# Nanobody variants against a LexA family protein from Ralstonia syzygii

The target is a LexA family protein from Ralstonia syzygii.

Target sequence: MNQKSLPLAGERSACPSFTDKQGQYLAFIWAYHLINGRAPAERDMQRFFGVTAPSVHHMVLNLERDGLLRRQAGIARSIELLVDHNCLPVLQPTQTVITSVLRY

Starting nanobody, numbered sequentially along the chain: QVQLVESGGGLVQAGGSLRLSCAASGSISSIVIMGWYRQAPGKERELVAAIFMVNGFPYYADSVKGRFTISRDNAKNTVYLQMNSLKPEDTAVYYCAAGLYRSPSLYWGQGTQVTVSS

In silico complex, binder last:
Amino acid sequence: MNQKSLPLAGERSACPSFTDKQGQYLAFIWAYHLINGRAPAERDMQRFFGVTAPSVHHMVLNLERDGLLRRQAGIARSIELLVDHNCLPVLQPTQTVITSVLRY
Amino acid sequence: QVQLVESGGGLVQAGGSLRLSCAASGSISSIVIMGWYRQAPGKERELVAAIFMVNGFPYYADSVKGRFTISRDNAKNTVYLQMNSLKPEDTAVYYCAAGLYRSPSLYWGQGTQVTVSS
């Protein structure tokens, strides 16, 4: 409880905006790093989310463009999150994604 | 807070099998990922396998792929490590670990000894 010892304006520091889908990728990247001690490769995201390589790459570029992560192009596992872990959403089950698609 | 309790360790001959269990209690709804690490004497602790609680997606270290299987039960508060084709180099203390939602570090169990004799 670091906030108990000092009233900080930072306790209200804004989390960056991101879409629900962006948030799911950020949460996965964070959790993967927490347990593996290194960033996921794009292939790890393909397998986890069940999506194509171009889809993952487009999302990674999207996240980088929006300032939510940085990376070194051409270097695997170089992703660094720029979003505080306190801003990250809970990972959603695959069923939630399927339900969203079925709305159409 | 999460408490993790490992069980199932022991002595086994090379080629044999063991099944480890890790029961989680406390704030279990906050658990995002659980895993097994191992540490042999004089070595660094290393990840063995991990599983995402939301969908059961597993990850394995290369040294154990095809031999070890991580799984969870339907309650999502116990994970298992099935260890087949055990080798003497698998000898270590095996630790359960959990990553919680918005927590910056892993929670750890106390460890269970696995000894594989030749």

All structures and binding outcomes below are computed from models of the complex, not measured.

## 1. F52W+Y59R

With F52W+Y59R in CDR2, predicted affinity is lower than for the starting design, which remains the template. Trp52 keeps the contacts of Phe52 with the target's Phe28, Ala31, Phe48 and Leu91, and adds Tyr32. Arg59 hydrogen-bonds to target Tyr32 and Asn36, against which Tyr59 packed, but brings positive charge near target Arg38 and Arg77. Repulsion may outweigh these gains, although neither mutation is isolated.

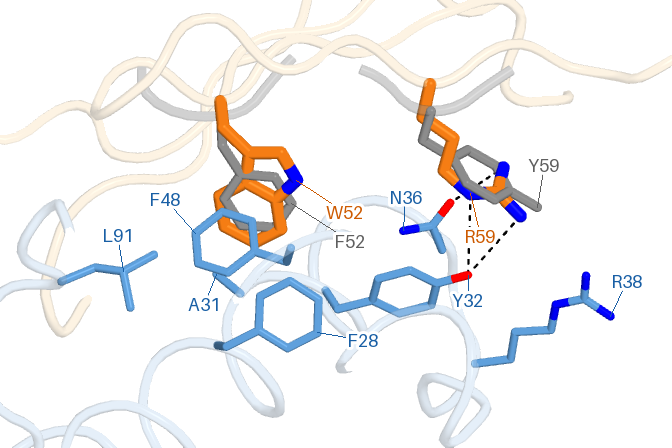
F52W+Y59R near target Phe28, Tyr32, Asn36 and Arg38, with old side chains gray, new ones orange and target residues blue. In every panel, a dashed line is a polar contact in that particular model; the discussion ignores those that don't recur across predictions.

## 2. S103V

S103V in CDR3 gives higher predicted affinity and becomes the template. Like serine, valine only grazes the target's Trp30 and Leu34, but binder Leu106 now reaches target Ile35. A nonpolar, branched residue may help seat the loop against this hydrophobic helix.

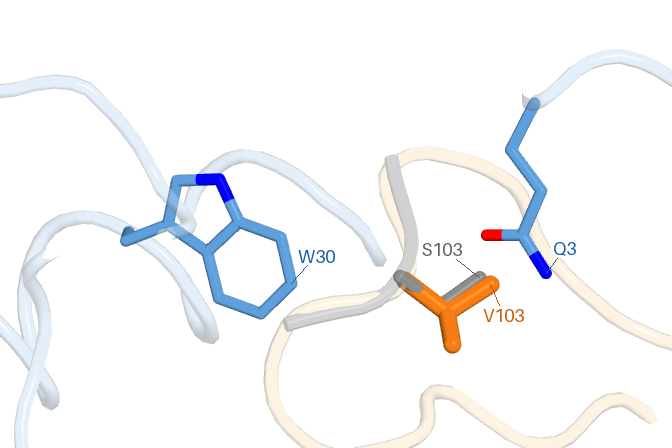
S103V with target Gln3 and Trp30.

## 3. L100W+Y101V

Predicted affinity is far lower for L100W+Y101V in CDR3, and the template stands. Tyr101 lies against the target's Pro89 and Val90, whereas the short valine packs on Leu88 instead. Trp100, like leucine, makes only marginal contact. Either the lost packing or the added bulk could be responsible.

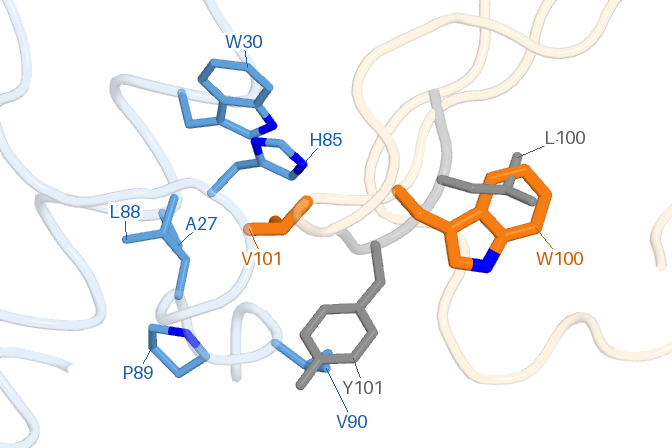
L100W+Y101V near target Trp30, Leu88, Pro89 and Val90.

## 4. L100A

L100A leaves predicted affinity about the same and is not carried forward. Leucine and alanine both merely brush the target's Trp30, suggesting that this side chain contributes little.

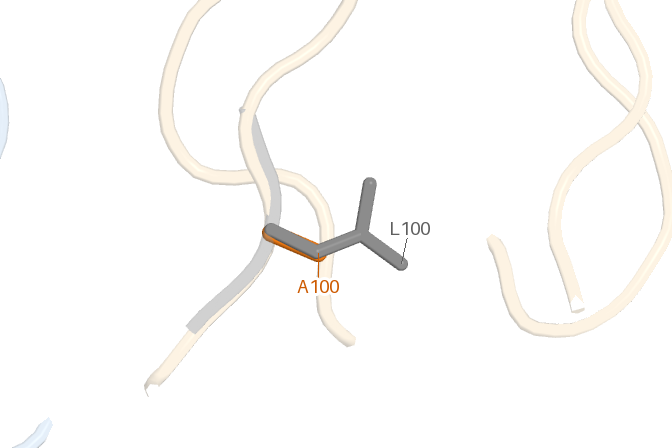
L100A, with no target residue close enough to draw.

## 5. F52L+F57W+G99P

The variant F52L+F57W+G99P has much lower predicted affinity than the template and is dropped. Leu52 retains only target Phe48, giving up Phe28, Ala31 and Leu91. Trp57 keeps target Arg47 but loses Phe48, and binder Val54 and Asn55 also shed contacts. Pro99 in CDR3 gains target Ile35, but the loosened CDR2 packing probably matters more.

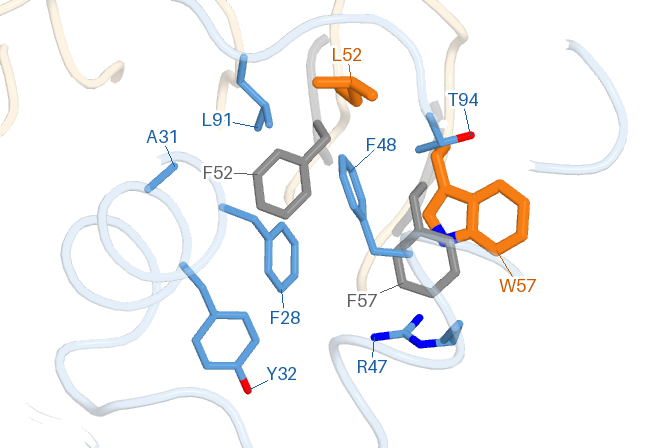
F52L and F57W near target Phe28, Ala31, Arg47, Phe48 and Leu91.

## 6. Y101L+L106N

Combining Y101L+L106N in CDR3 makes predicted affinity far lower, so neither is kept. Leu101 holds the target's Val90 but not Pro89. Asn106 hydrogen-bonds to the backbone of target Leu34 but loses leucine's packing on Ile35. A polar amide may be a poor match for these aliphatic side chains.

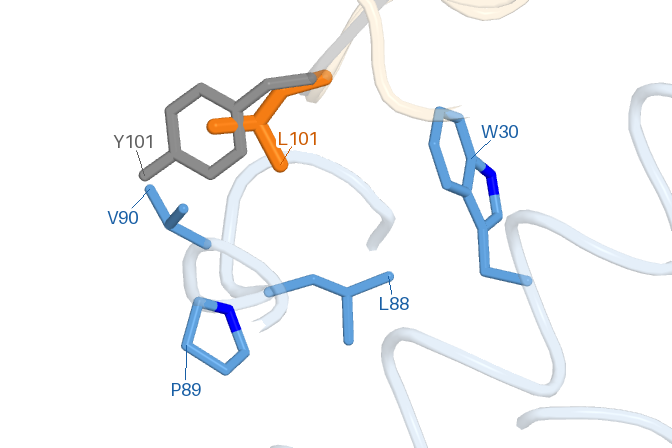
Y101L near target Leu88, Pro89 and Val90.

## 7. V32T+V54I+R102I

For V32T+V54I+R102I, spanning all three CDRs, predicted affinity is much lower and the template is retained. Thr32 stays peripheral, while Ile54 keeps target Pro93 but loses Leu91 and Gln92. Arg102 hydrogen-bonds to the target backbone at Asn86 and Leu88, which the isoleucine side chain cannot do, although its main chain bonds to His85. The losses at both 54 and 102 plausibly contribute.

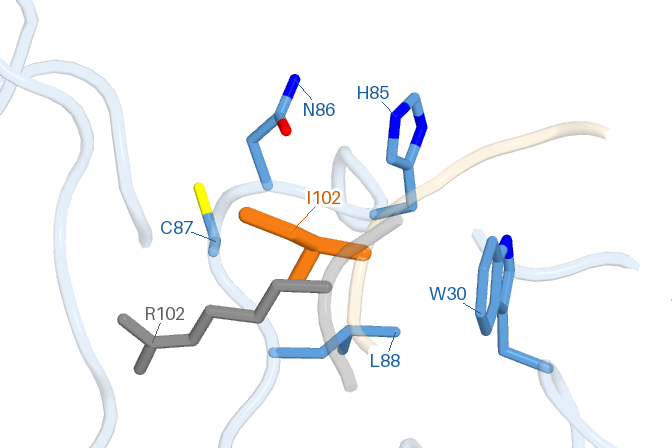
R102I near target His85, Asn86 and Leu88.

## 8. Y101R

Predicted affinity is essentially unchanged by Y101R, and the template keeps tyrosine. Arginine loses the target's Pro89 but still packs on Val90, probably through its aliphatic stem. Neither a ring nor the Pro89 contact appears essential, which casts suspicion on L106N in variant 6.

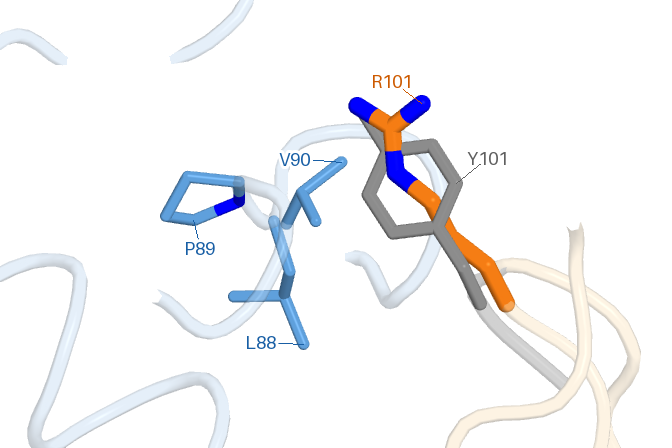
Y101R beside target Leu88, Pro89 and Val90.

## 9. F57E+Y101G+L106A

F57E+Y101G+L106A is rejected, with far lower predicted affinity. No reliable binding arrangement emerges, so the new contacts are unknown. In the template, Phe57 packs on target Arg47 and Phe48, Tyr101 on Pro89 and Val90, and Leu106 on Leu34 and Ile35. Removing nonpolar surface from all these patches is a likely cause.

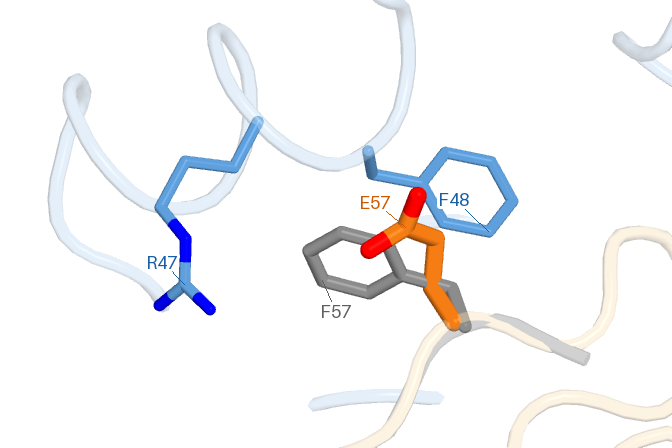
F57E laid onto the template's pose, beside target Arg47 and Phe48.

## 10. G99A+Y101W+R102Y

With G99A+Y101W+R102Y in CDR3, predicted affinity is far lower, and the template stays. Ala99 remains marginal, and Trp101 preserves tyrosine's packing while bonding to the backbone of target Leu88. Tyr102, however, loses arginine's hydrogen bonds to target Asn86 and Leu88, and binder Tyr37 and Leu106 no longer pack on target Ile35. These losses may outweigh small gains elsewhere.

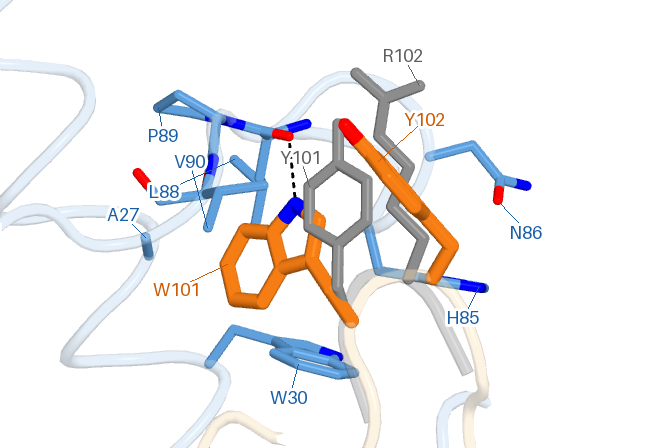
Y101W and R102Y near target Asn86, Leu88, Pro89 and Val90.

## 11. Y101F

Y101F has comparable predicted affinity and does not replace the template. Phenylalanine covers the target's Pro89 and Val90 as tyrosine does, so the hydroxyl seems dispensable here.

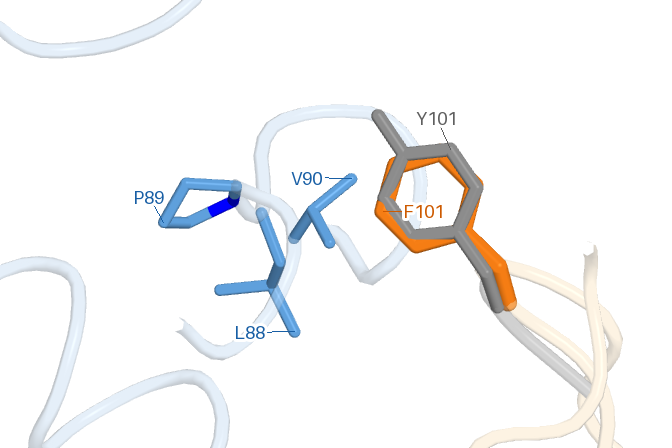
Y101F beside target Leu88, Pro89 and Val90.

## 12. I33L+L106D

Predicted affinity is much lower for I33L+L106D, which is discarded. The bound position is too uncertain to assign contacts. In the template, Ile33 in CDR1 and Leu106 in CDR3 both pack on the target's Ile35. Placing a carboxylate against this nonpolar surface is the likelier problem, though the altered branching at 33 may also count.

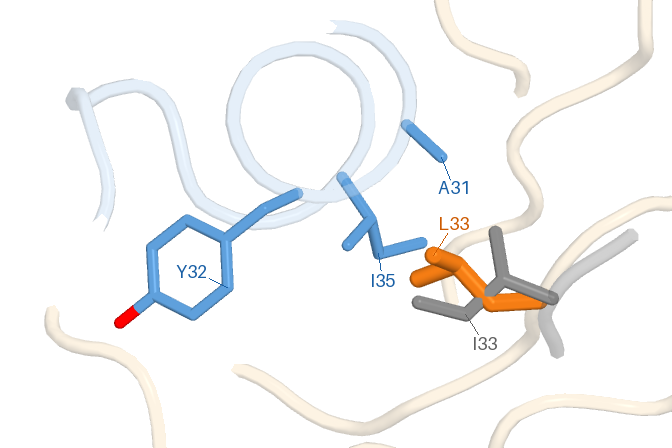
I33L near target Ala31, Tyr32 and Ile35.

## 13. P58A+S105E

P58A+S105E yields higher predicted affinity and is adopted as the template. Position 58 in CDR2 has no persistent target contact before or after, and position 105 in CDR3 only skims target Leu34. Binder Tyr59 picks up packing on target Asn36, but the contacts do not clearly explain the improvement.

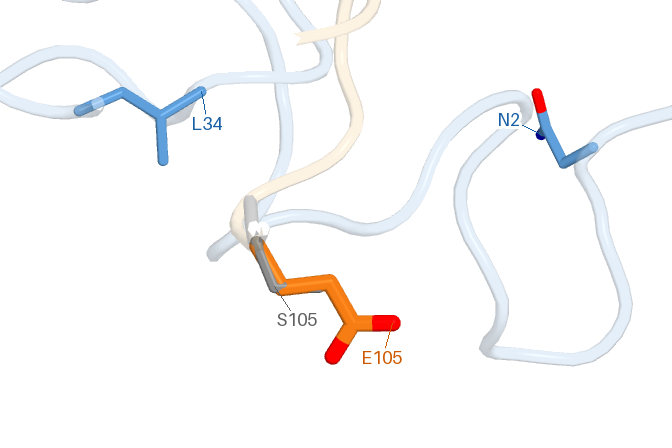
S105E with target Asn2 and Leu34.

## 14. I33V+F57V+R102Q

Predicted affinity is higher with I33V+F57V+R102Q, and all three mutations enter the template. Val33 still packs on the target's Ile35, Val57 on Arg47 and Phe48, and Gln102 preserves arginine's hydrogen bonds to the backbone of Asn86 and Leu88.

The changes in contact lie elsewhere in CDR2. The Ala58 backbone hydrogen-bonds to target Arg47, while Tyr59 leaves target Asn36 to pack on Phe28 and bond to the Asp44 backbone. The smaller residue at 57 may let this segment settle closer, but no mutation can be credited alone.

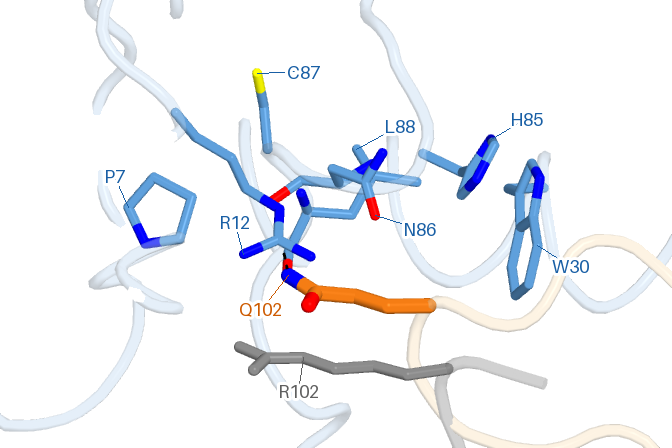
R102Q near target His85, Asn86 and Leu88.

## 15. F52D

F52D alone makes predicted affinity far lower and is not retained. The models give no dependable complex. In the template, Phe52 sits among the target's Phe28, Ala31, Tyr32, Phe48 and Leu91. A short, charged aspartate would probably leave this hydrophobic pocket unfilled and be costly to strip of water.

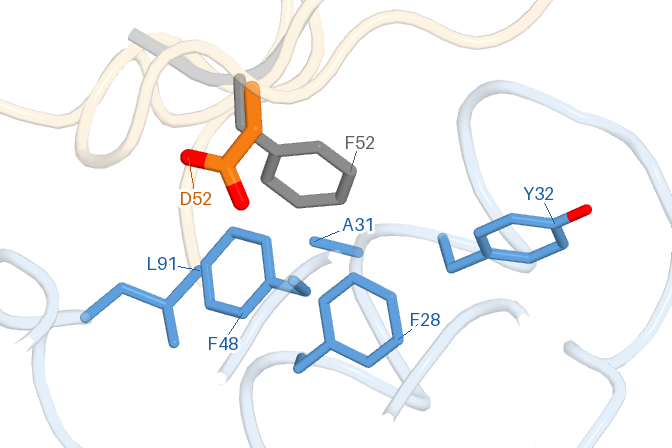
F52D laid onto the template's pose, among target Phe28, Ala31, Tyr32, Phe48 and Leu91.

## 16. M34F

M34F in CDR1 makes no appreciable difference to predicted affinity, so methionine stays. Both side chains have only glancing contact with the target's Ile35, consistent with a minor role at the interface.

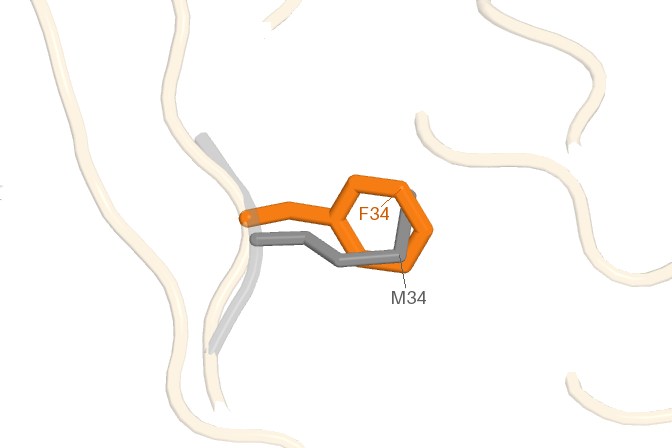
M34F, with no target residue near enough to show.

## 17. F52M+G99Y

For F52M+G99Y, predicted affinity is much lower than for the template, which is kept. The variant cannot be placed on the target with confidence. Flexible methionine may fill the pocket less well than the Phe52 ring, or tyrosine may crowd CDR3 where Gly99 grazes target Leu34.

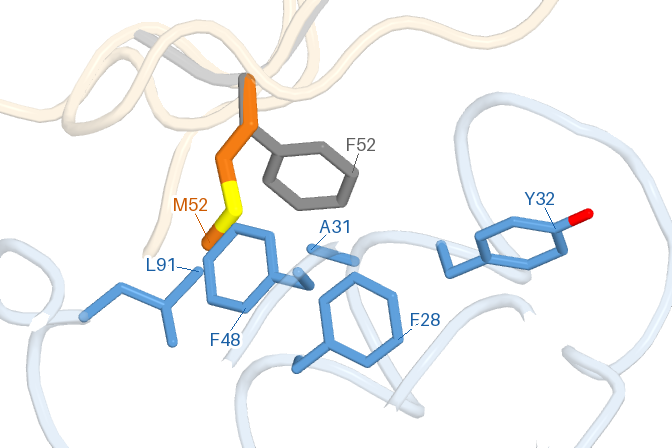
F52M laid onto the template's pose, among target Phe28, Ala31, Tyr32, Phe48 and Leu91.

## The final design and the target's preferences

Variant 14 is the best design, carrying I33V+F57V+P58A+R102Q+S103V+S105E. Its interface is modelled with confidence, and its predicted affinity is far higher than that of the starting nanobody.

Final sequence: QVQLVESGGGLVQAGGSLRLSCAASGSISSIVVMGWYRQAPGKERELVAAIFMVNGVAYYADSVKGRFTISRDNAKNTVYLQMNSLKPEDTAVYYCAAGLYQVPELYWGQGTQVTVSS

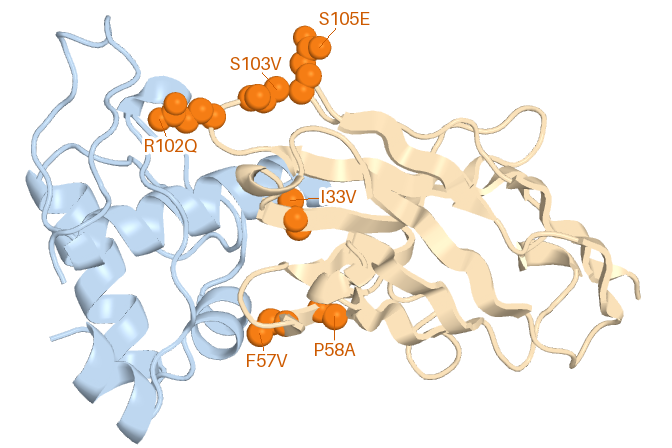
The final complex, with the target pale blue, the binder pale orange and side chains that differ from the start as orange spheres.

The predictions favor phenylalanine at binder position 52, in the pocket formed by the target's Phe28, Ala31, Tyr32, Phe48 and Leu91. Around it, binder Val54 covers target Leu91 to Pro93, a compact Val57 suffices against Arg47 and Phe48, and Tyr59 supplies both packing and a hydrogen bond. The target's Leu34 and Ile35 suit aliphatic partners, here Val33, Ala50 and Leu106, with framework Tyr37 bonding to the Ile35 backbone.

In CDR3, the models favor a hydrogen-bond donor such as glutamine or arginine at 102, facing the target backbone at Asn86 and Leu88, and valine over serine at 103. Position 101 accepts tyrosine, phenylalanine or arginine, each reaching target Val90, while binder positions 34 and 100 tolerate the single changes tried.

The clearest thing to avoid is aspartate at 52. On the weaker evidence of combined mutations, the predictions also disfavor other replacements of Phe52, arginine at 59, polar or small residues at 106, isoleucine or tyrosine at 102, and replacing Gly99.